User: The target is a STAS domain-containing protein: MRIEIKKTGNVTVVELFGNIKTSDDYGLFKDTVDEMLKTGAINIILNCKEVHFINSSGLGRLILASKRVKENGGALKVTNLSDELMELFTFTMLDTKIQIYETEEEALKSFE

The starting nanobody, numbered sequentially along its chain, is: QVQLQESGGGLVEAGGSLRLSCLGSGLAFRLNLMGWFRQAPGKEREFVASIFRKSGNTNYADSVKGRFTISRDNAKNTVYLQMSSLKPEDTAVYYCAGKRGKDPIVWGQGTQVTVSS

Structure prediction before any mutation:
């Protein structure tokens, strides 16, 4: 998995590329979230446009990250899920625990 | 118009194997994501395994990885759960489930799996 970060105002956009399915993927994701929280970046958008697959352990790591961000006074929001990932999120009821937007623009507006 | 019916449950000794089947009827061929959940007495229903019709991608709960295999036969509109190395803690009612887009989850009636020591 590869991660790119950009800032738009007080919002940090995290672009995820590839899959979230190995211990290395989970470690990279955790370290990225930890660094953002350490520096006060608490309004977070995960843009999943280039994410192809997430396993059950990866979904658990998304929930944990969302909870940690909320505990720090912010929100972690997800955008640009593929049709299959959207089906998986709703099948596992992850959409009841994490706010999902169709586009990055919609998620940016939600922080205004 | 969409129905899921499980079969293949029963009583099995620890270390044994069972194969569950889930037959889809009506418009069940439209369900892209199908899978299995289970519910032990007094516990919440938990995810077990899933498979996508189009991509063929599978997903497993950590508790069943390496022991359970999900597969599907699109021509028969059937999903299978091959369970091996069964443990008493696998005892539960197993539910087939299906998902199409944002539609509500379609649930089967459930089939009992009992693993004796």

Every structure here is modeled, and every effect on binding is a prediction rather than a measurement. What does F52→I in the binder's CDR2 do?

Model: It ranks lower than the starting design, so F52 stays. The phenylalanine ring rests against target E84, which the smaller isoleucine hardly reaches. Binder S55 also loses a hydrogen bond to E84, and CDR1 loses some packing on target E87 and L88, suggesting a looser fit along this helix.

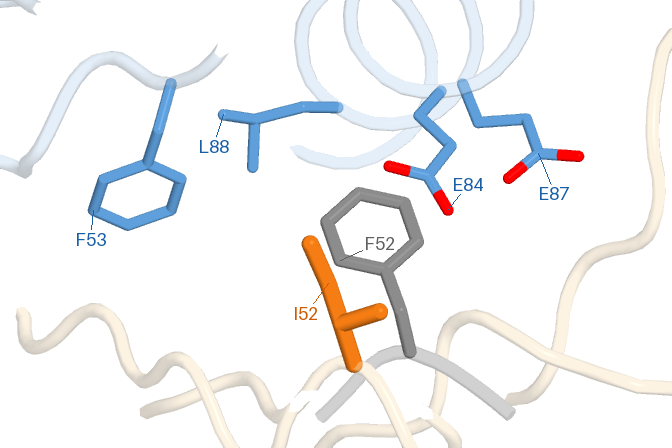
F52→I beside target E84, E87 and L88, with the old side chain gray, the new one orange and target residues blue. Throughout, dashed lines are the polar contacts of just the one model drawn; the text counts only contacts that most of the models share.

User: What about G35→W in CDR1, S55→Y in CDR2 and K99→Y in CDR3?

Model: This variant ranks far lower and is dropped. Originally, binder G35 grazes target F91, S55 hydrogen-bonds to target E84, and K99 lies against target E87, T90 and F91. Three added aromatics may crowd that surface, but the variant has no reliable pose to confirm this.

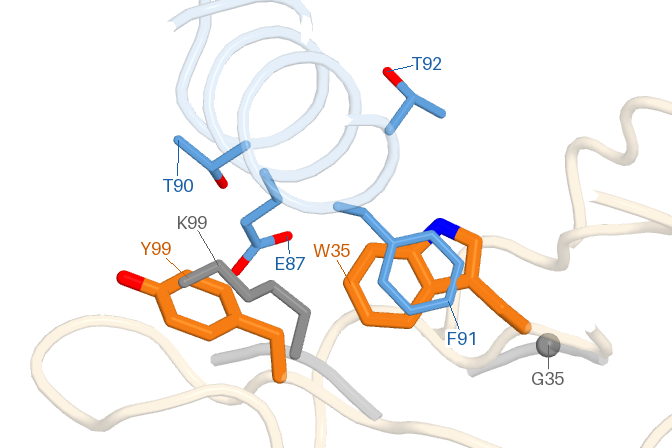
K99→Y and G35→W, overlaid on the earlier pose, near target E87, T90, F91 and T92.

User: And N59→Y alone, in CDR2?

Model: Predicted affinity increases, making this the best design so far. Asparagine touches target N55 and hydrogen-bonds to the S56 backbone. Tyrosine keeps the N55 contact, bonds to the target's I54 backbone instead, and reaches target L59 and L88. It probably suits this spot because it offers both a polar group for the loop backbone and a broad ring for the leucines.

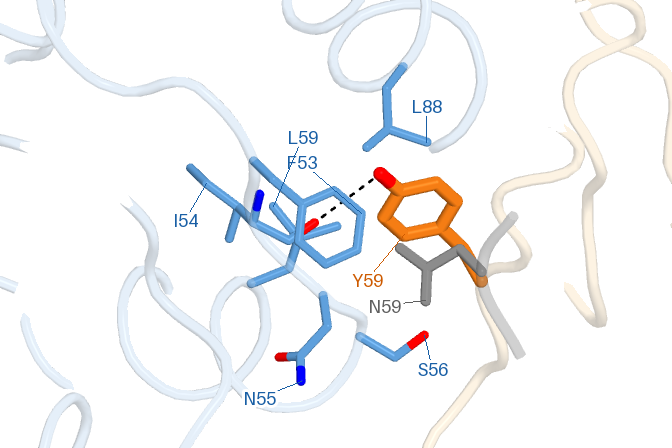
N59→Y among target I54, N55, S56, L59 and L88.

User: Building on that, how do L33→F in CDR1 and Y59→Q fare?

Model: They underperform badly in silico, and neither is kept. Phenylalanine touches target E87, L88 and F91, just as leucine does. Glutamine bonds to the target backbone at I54 and S56 but loses packing on target N55 and L59. An extra hydrogen bond may not make up for the ring, though either substitution could be responsible.

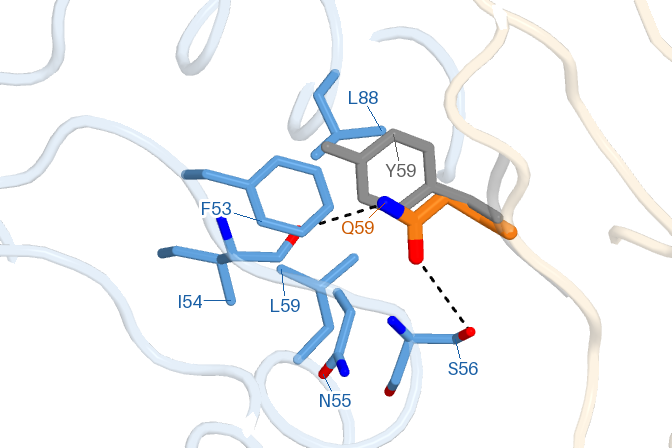
Y59→Q with target I54, S56, L59 and L88.

User: What happens with N32→G and L33→I in CDR1, plus N57→H in CDR2?

Model: The variant ranks higher, and all three carry forward. Histidine stays against target F53 and adds a hydrogen bond to target E84. Isoleucine keeps target L88 and F91 but leaves E87, while glycine gives up a hydrogen bond to E87. The new bond or a better hydrophobic fit may outweigh those losses, but the effects cannot be separated.

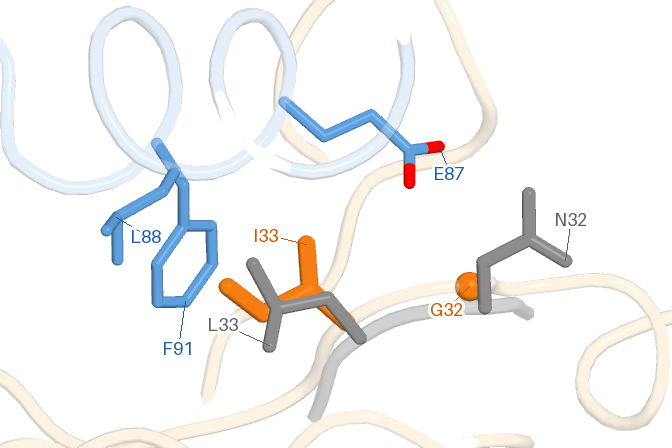
L33→I and N32→G beside target E87, L88 and F91.

User: What about G32→N together with K102→R in CDR3?

Model: The pair outperforms the best design so far in silico and is adopted. Asparagine restores the hydrogen bond and packing with target E87, and arginine maintains lysine's salt bridge to target E102. An amide donating to the glutamate is a plausible source of the gain, although arginine may contribute too.

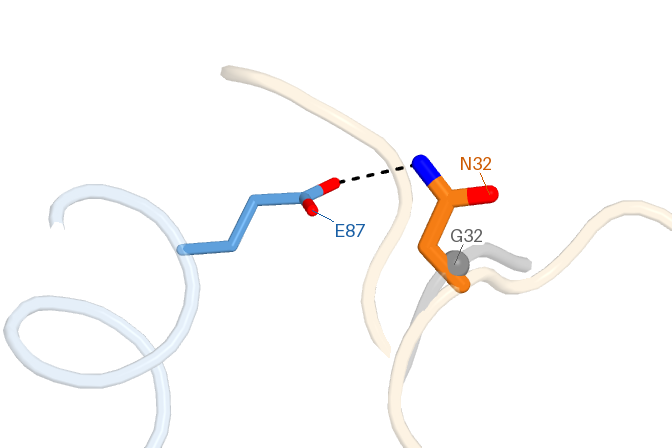
G32→N next to target E87.

User: How about Y59→H, with G101→A and R102→I in CDR3?

Model: Predicted affinity decreases sharply, so none is kept. Histidine retains the bond to the target's I54 backbone but covers less of that loop. Isoleucine cannot form the salt bridge to target E102, while alanine preserves the backbone bond to target E87. The smaller ring and the missing charge may both matter.

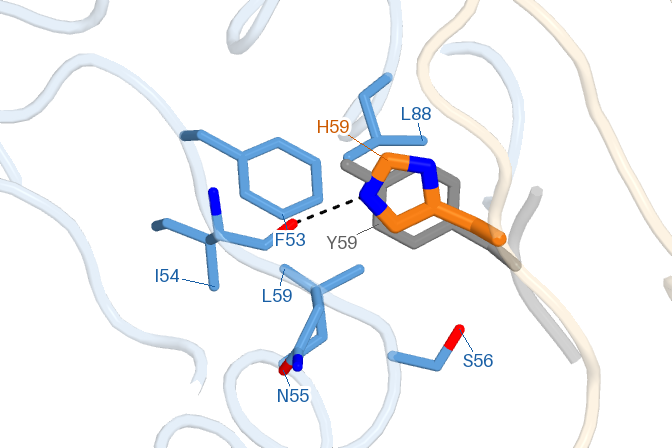
Y59→H near target I54, N55, S56 and L88.

User: And G98→A, R102→K and I105→D, all in CDR3?

Model: This combination ranks lower and is set aside. Aspartate loses most of isoleucine's contact with target F91, and a carboxylate is probably a poor partner for that ring. Lysine holds no steady bridge to target E102 here, although it does in earlier designs. Alanine, like glycine, only brushes F91.

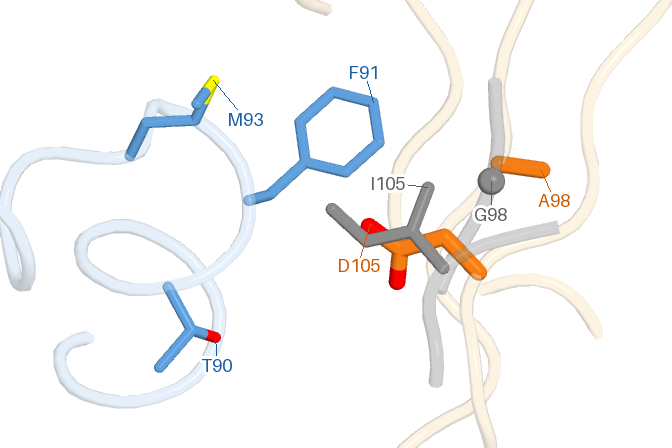
I105→D and G98→A around target T90, F91 and M93.

User: What do F29→D in CDR1, F52→V and I105→N do?

Model: Predicted affinity increases, and this becomes the best design so far. Asparagine stays against target F91 and adds a hydrogen bond to its backbone. Binder K99 gains a bond to target T90, and framework F37 reaches target T92. Valine gives up phenylalanine's packing on target E84 and L88, while binder position 29 has no lasting contact either way. A closer fit around F91 may explain the gain, but no substitution is tested alone.

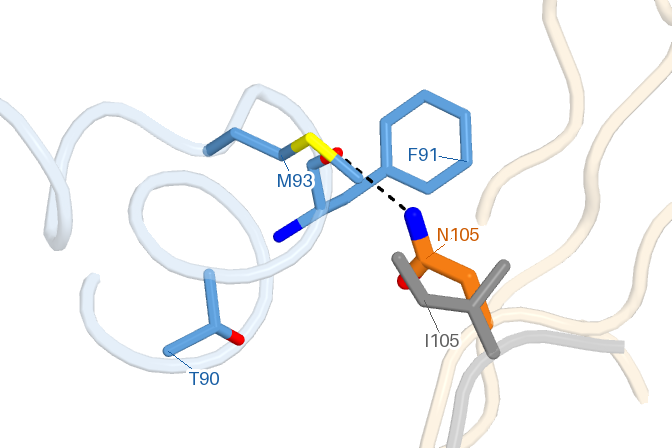
I105→N beside target T90, F91 and M93.

User: From there, what about Y59→D with G98→A?

Model: The variant ranks far lower and is discarded. Aspartate hydrogen-bonds to target S56 but loses the target's I54 backbone, L59 and L88. Alanine still scarcely meets target F91, so the likelier cost is a short, charged side chain leaving the leucines uncovered.

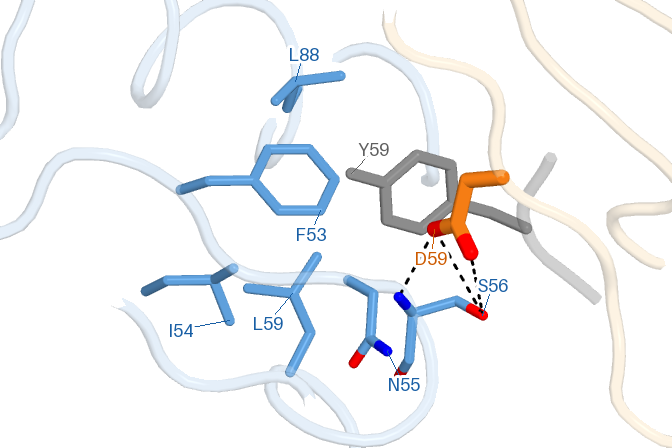
Y59→D among target I54, S56, L59 and L88.

User: What if H57→N, Y59→N and N105→I restore those starting residues?

Model: Predicted affinity decreases steeply, so the reversions are not kept. Binder N57 touches target F53 and bonds to E84, but binder N59 loses both target leucines, and isoleucine cannot bond to the target's F91 backbone. Contacts with target T90, T92 and M93 also go. Several hydrogen bonds appear elsewhere, apparently without compensating.

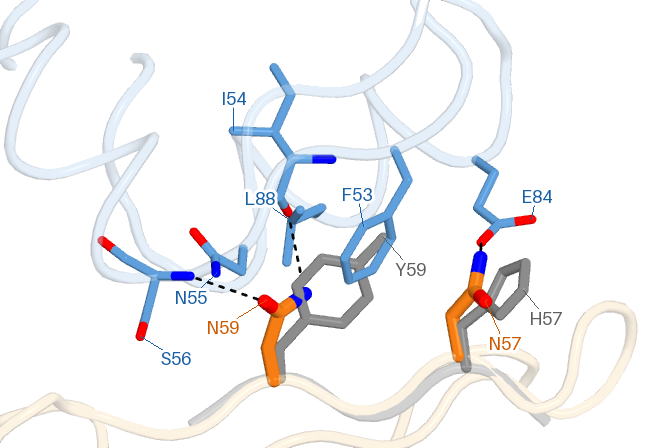
Y59→N and H57→N near target F53, I54, E84 and L88, with the old binder overlaid on the new pose.

User: How do N32→D, G35→L and G101→N fare?

Model: They underperform by a wide margin in silico and are dropped. No dependable pose emerges, so explanations are tentative. Binder N32 and G101 both hydrogen-bond to target E87 beforehand, and aspartate could repel that glutamate. Leucine may also need more room than glycine leaves beside target F91.

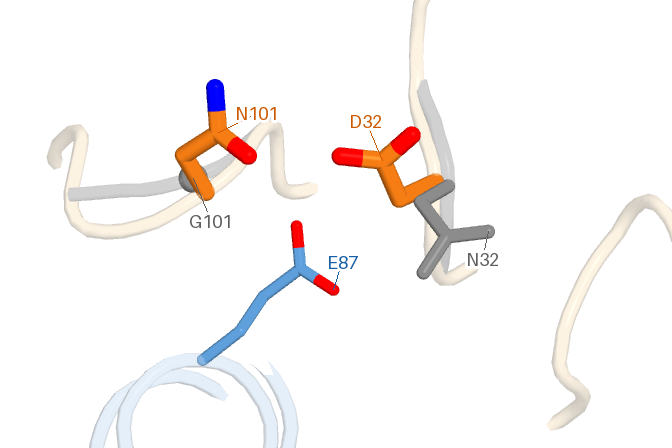
N32→D and G101→N near target E87, with the variant placed on the earlier pose.

User: And Y59→L, G101→D and N105→S?

Model: This variant ranks much lower, leaving the best design so far unchanged. Leucine touches target S56, L59 and T92 but lacks the bond to the I54 backbone. Aspartate keeps the backbone bond to target E87 while bringing a like charge close to it. Serine loses the bond to target F91 and most of the packing. Each could contribute.

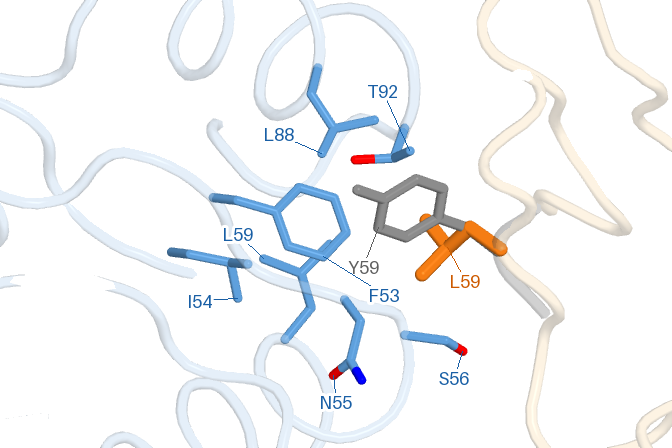
Y59→L with target I54, S56, L59 and T92.

User: What about G35→S, with G98→K and R100→H in CDR3?

Model: Predicted affinity decreases greatly, and none carries forward. Before substitution, both glycines only skim target F91, and arginine hardly meets target E87. The variant cannot be placed with confidence. Perhaps the glycines leave space for F91 or help shape the binder, but contacts do not settle this.

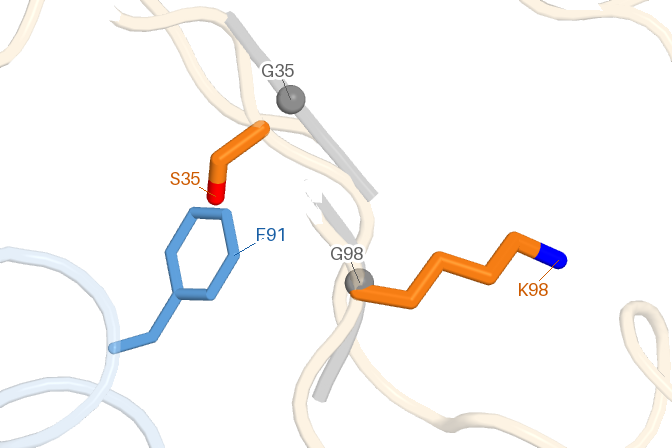
G35→S and G98→K beside target F91, superimposed on the earlier pose.

User: What comes of N32→D and I33→T, with A97→E in CDR3?

Model: The variant ranks far lower and is rejected. Its pose is uncertain, but in the best design so far, binder I33 and A97 both contact target F91, and N32 bonds to target E87. Threonine and glutamate would make a hydrophobic patch more polar, and aspartate would face another acid, all plausibly unfavorable.

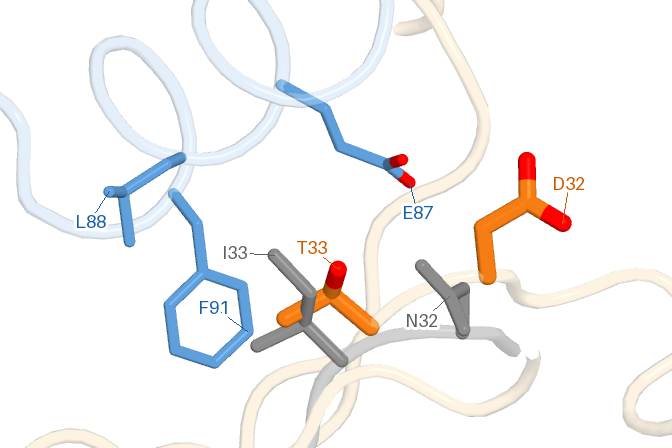
I33→T and N32→D near target E87, L88 and F91.

User: How about R30→S in CDR1, I33→M and Y59→N?

Model: Together they underperform heavily in silico and are not retained. Binder position 30 has no stable contact before or after, and methionine touches the same target residues as isoleucine. Asparagine bonds to the target's I54 and S56 backbone but loses L59 and L88, again suggesting that the ring's packing matters. Binder F47 also loses target F91.

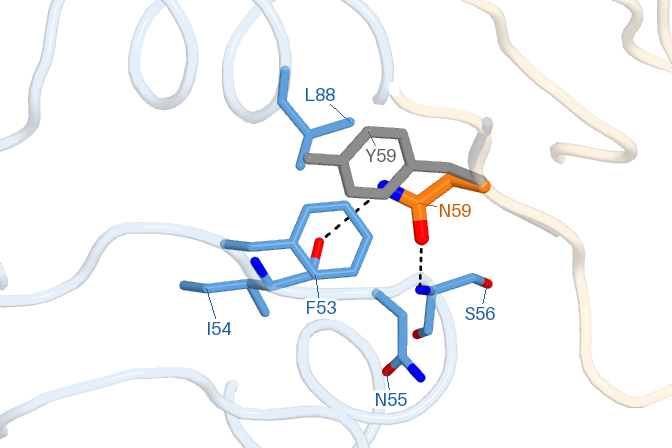
Y59→N by target I54, N55, S56 and L88, with the old binder superimposed on the new pose.

User: And Y59→M, G98→K and G101→L?

Model: There is a large decrease in predicted affinity, so these are dropped too. With no trustworthy pose, the new contacts are unknown. Methionine lacks tyrosine's ring and hydroxyl, and replacing the glycines may crowd target F91 and E87 or distort CDR3.

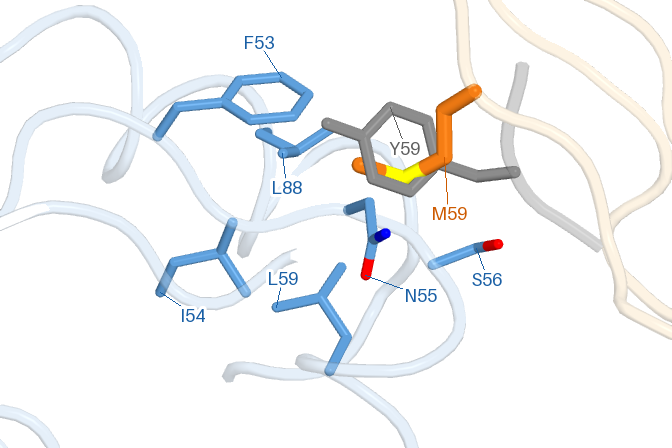
Y59→M with target I54, N55, L59 and L88.

User: What do H57→S, Y59→N and R100→I give?

Model: The result ranks far below the best design so far, which stands. Serine nearly loses target F53, and asparagine trades tyrosine's contacts for a bond to the target's S56 backbone. Isoleucine, like arginine, makes little contact with target E87, so reduced CDR2 packing seems the likelier cause.

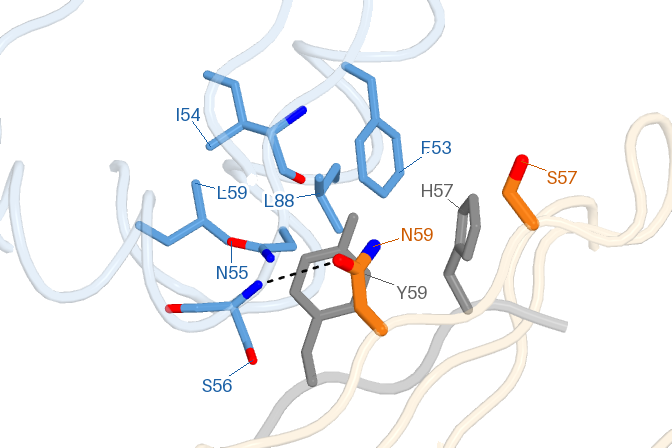
Y59→N and H57→S near target F53, S56, L59 and L88.

User: What about R100→K alone?

Model: Predicted affinity is essentially unchanged, and R100 stays. Both positively charged side chains only graze target E87, which probably leaves little for the exchange to disturb.

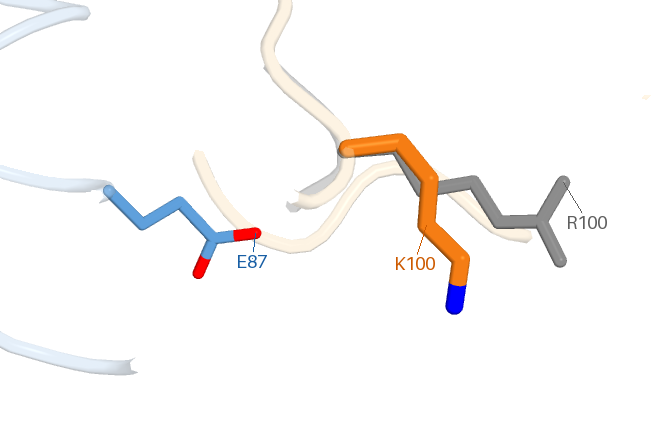
R100→K next to target E87.

User: Which design is best overall?

Model: The one carrying F29→D, L33→I, F52→V, N57→H, N59→Y, K102→R and I105→N ranks far higher than the start and has a confidently predicted interface: QVQLQESGGGLVEAGGSLRLSCLGSGLADRLNIMGWFRQAPGKEREFVASIVRKSGHTYYADSVKGRFTISRDNAKNTVYLQMSSLKPEDTAVYYCAGKRGRDPNVWGQGTQVTVSS

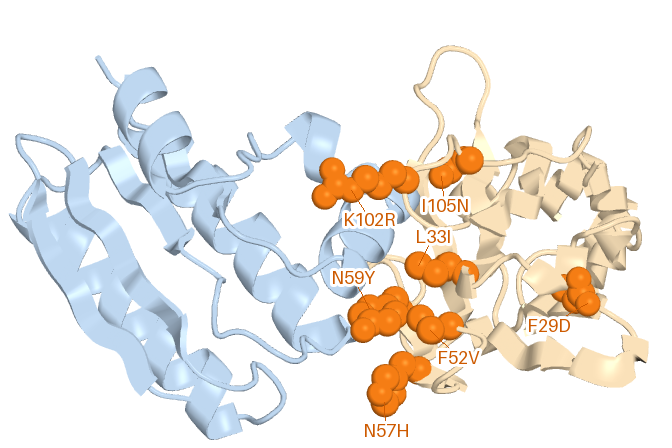
The final complex, with the target pale blue, the binder pale orange and side chains that differ from the start as orange spheres.

User: What does this target want from a binder?

Model: The predictions favor a largely hydrophobic surround for target F91, built from binder I33, F37, F47 and A97 along with S50, with W107 against neighboring target M93. Binder K99 and N105 combine packing with hydrogen bonds to target T90 and the F91 backbone.

Tyrosine at binder position 59 has the clearest support, since it improves the ranking on its own, linking the target's I54 backbone to L59 and L88. Every variant replacing it ranks far lower, though each carries other substitutions. Nearby, binder H57 covers target F53.

For the target's acidic residues, the predictions favor hydrogen-bond donors and positive charge: binder N32 and the G101 backbone meet E87, and R102 bridges D83 and E102. On the less direct evidence of combined substitutions, they disfavor acidic side chains near target E87 or F91, and anything larger than glycine at binder positions 35, 98 and 101.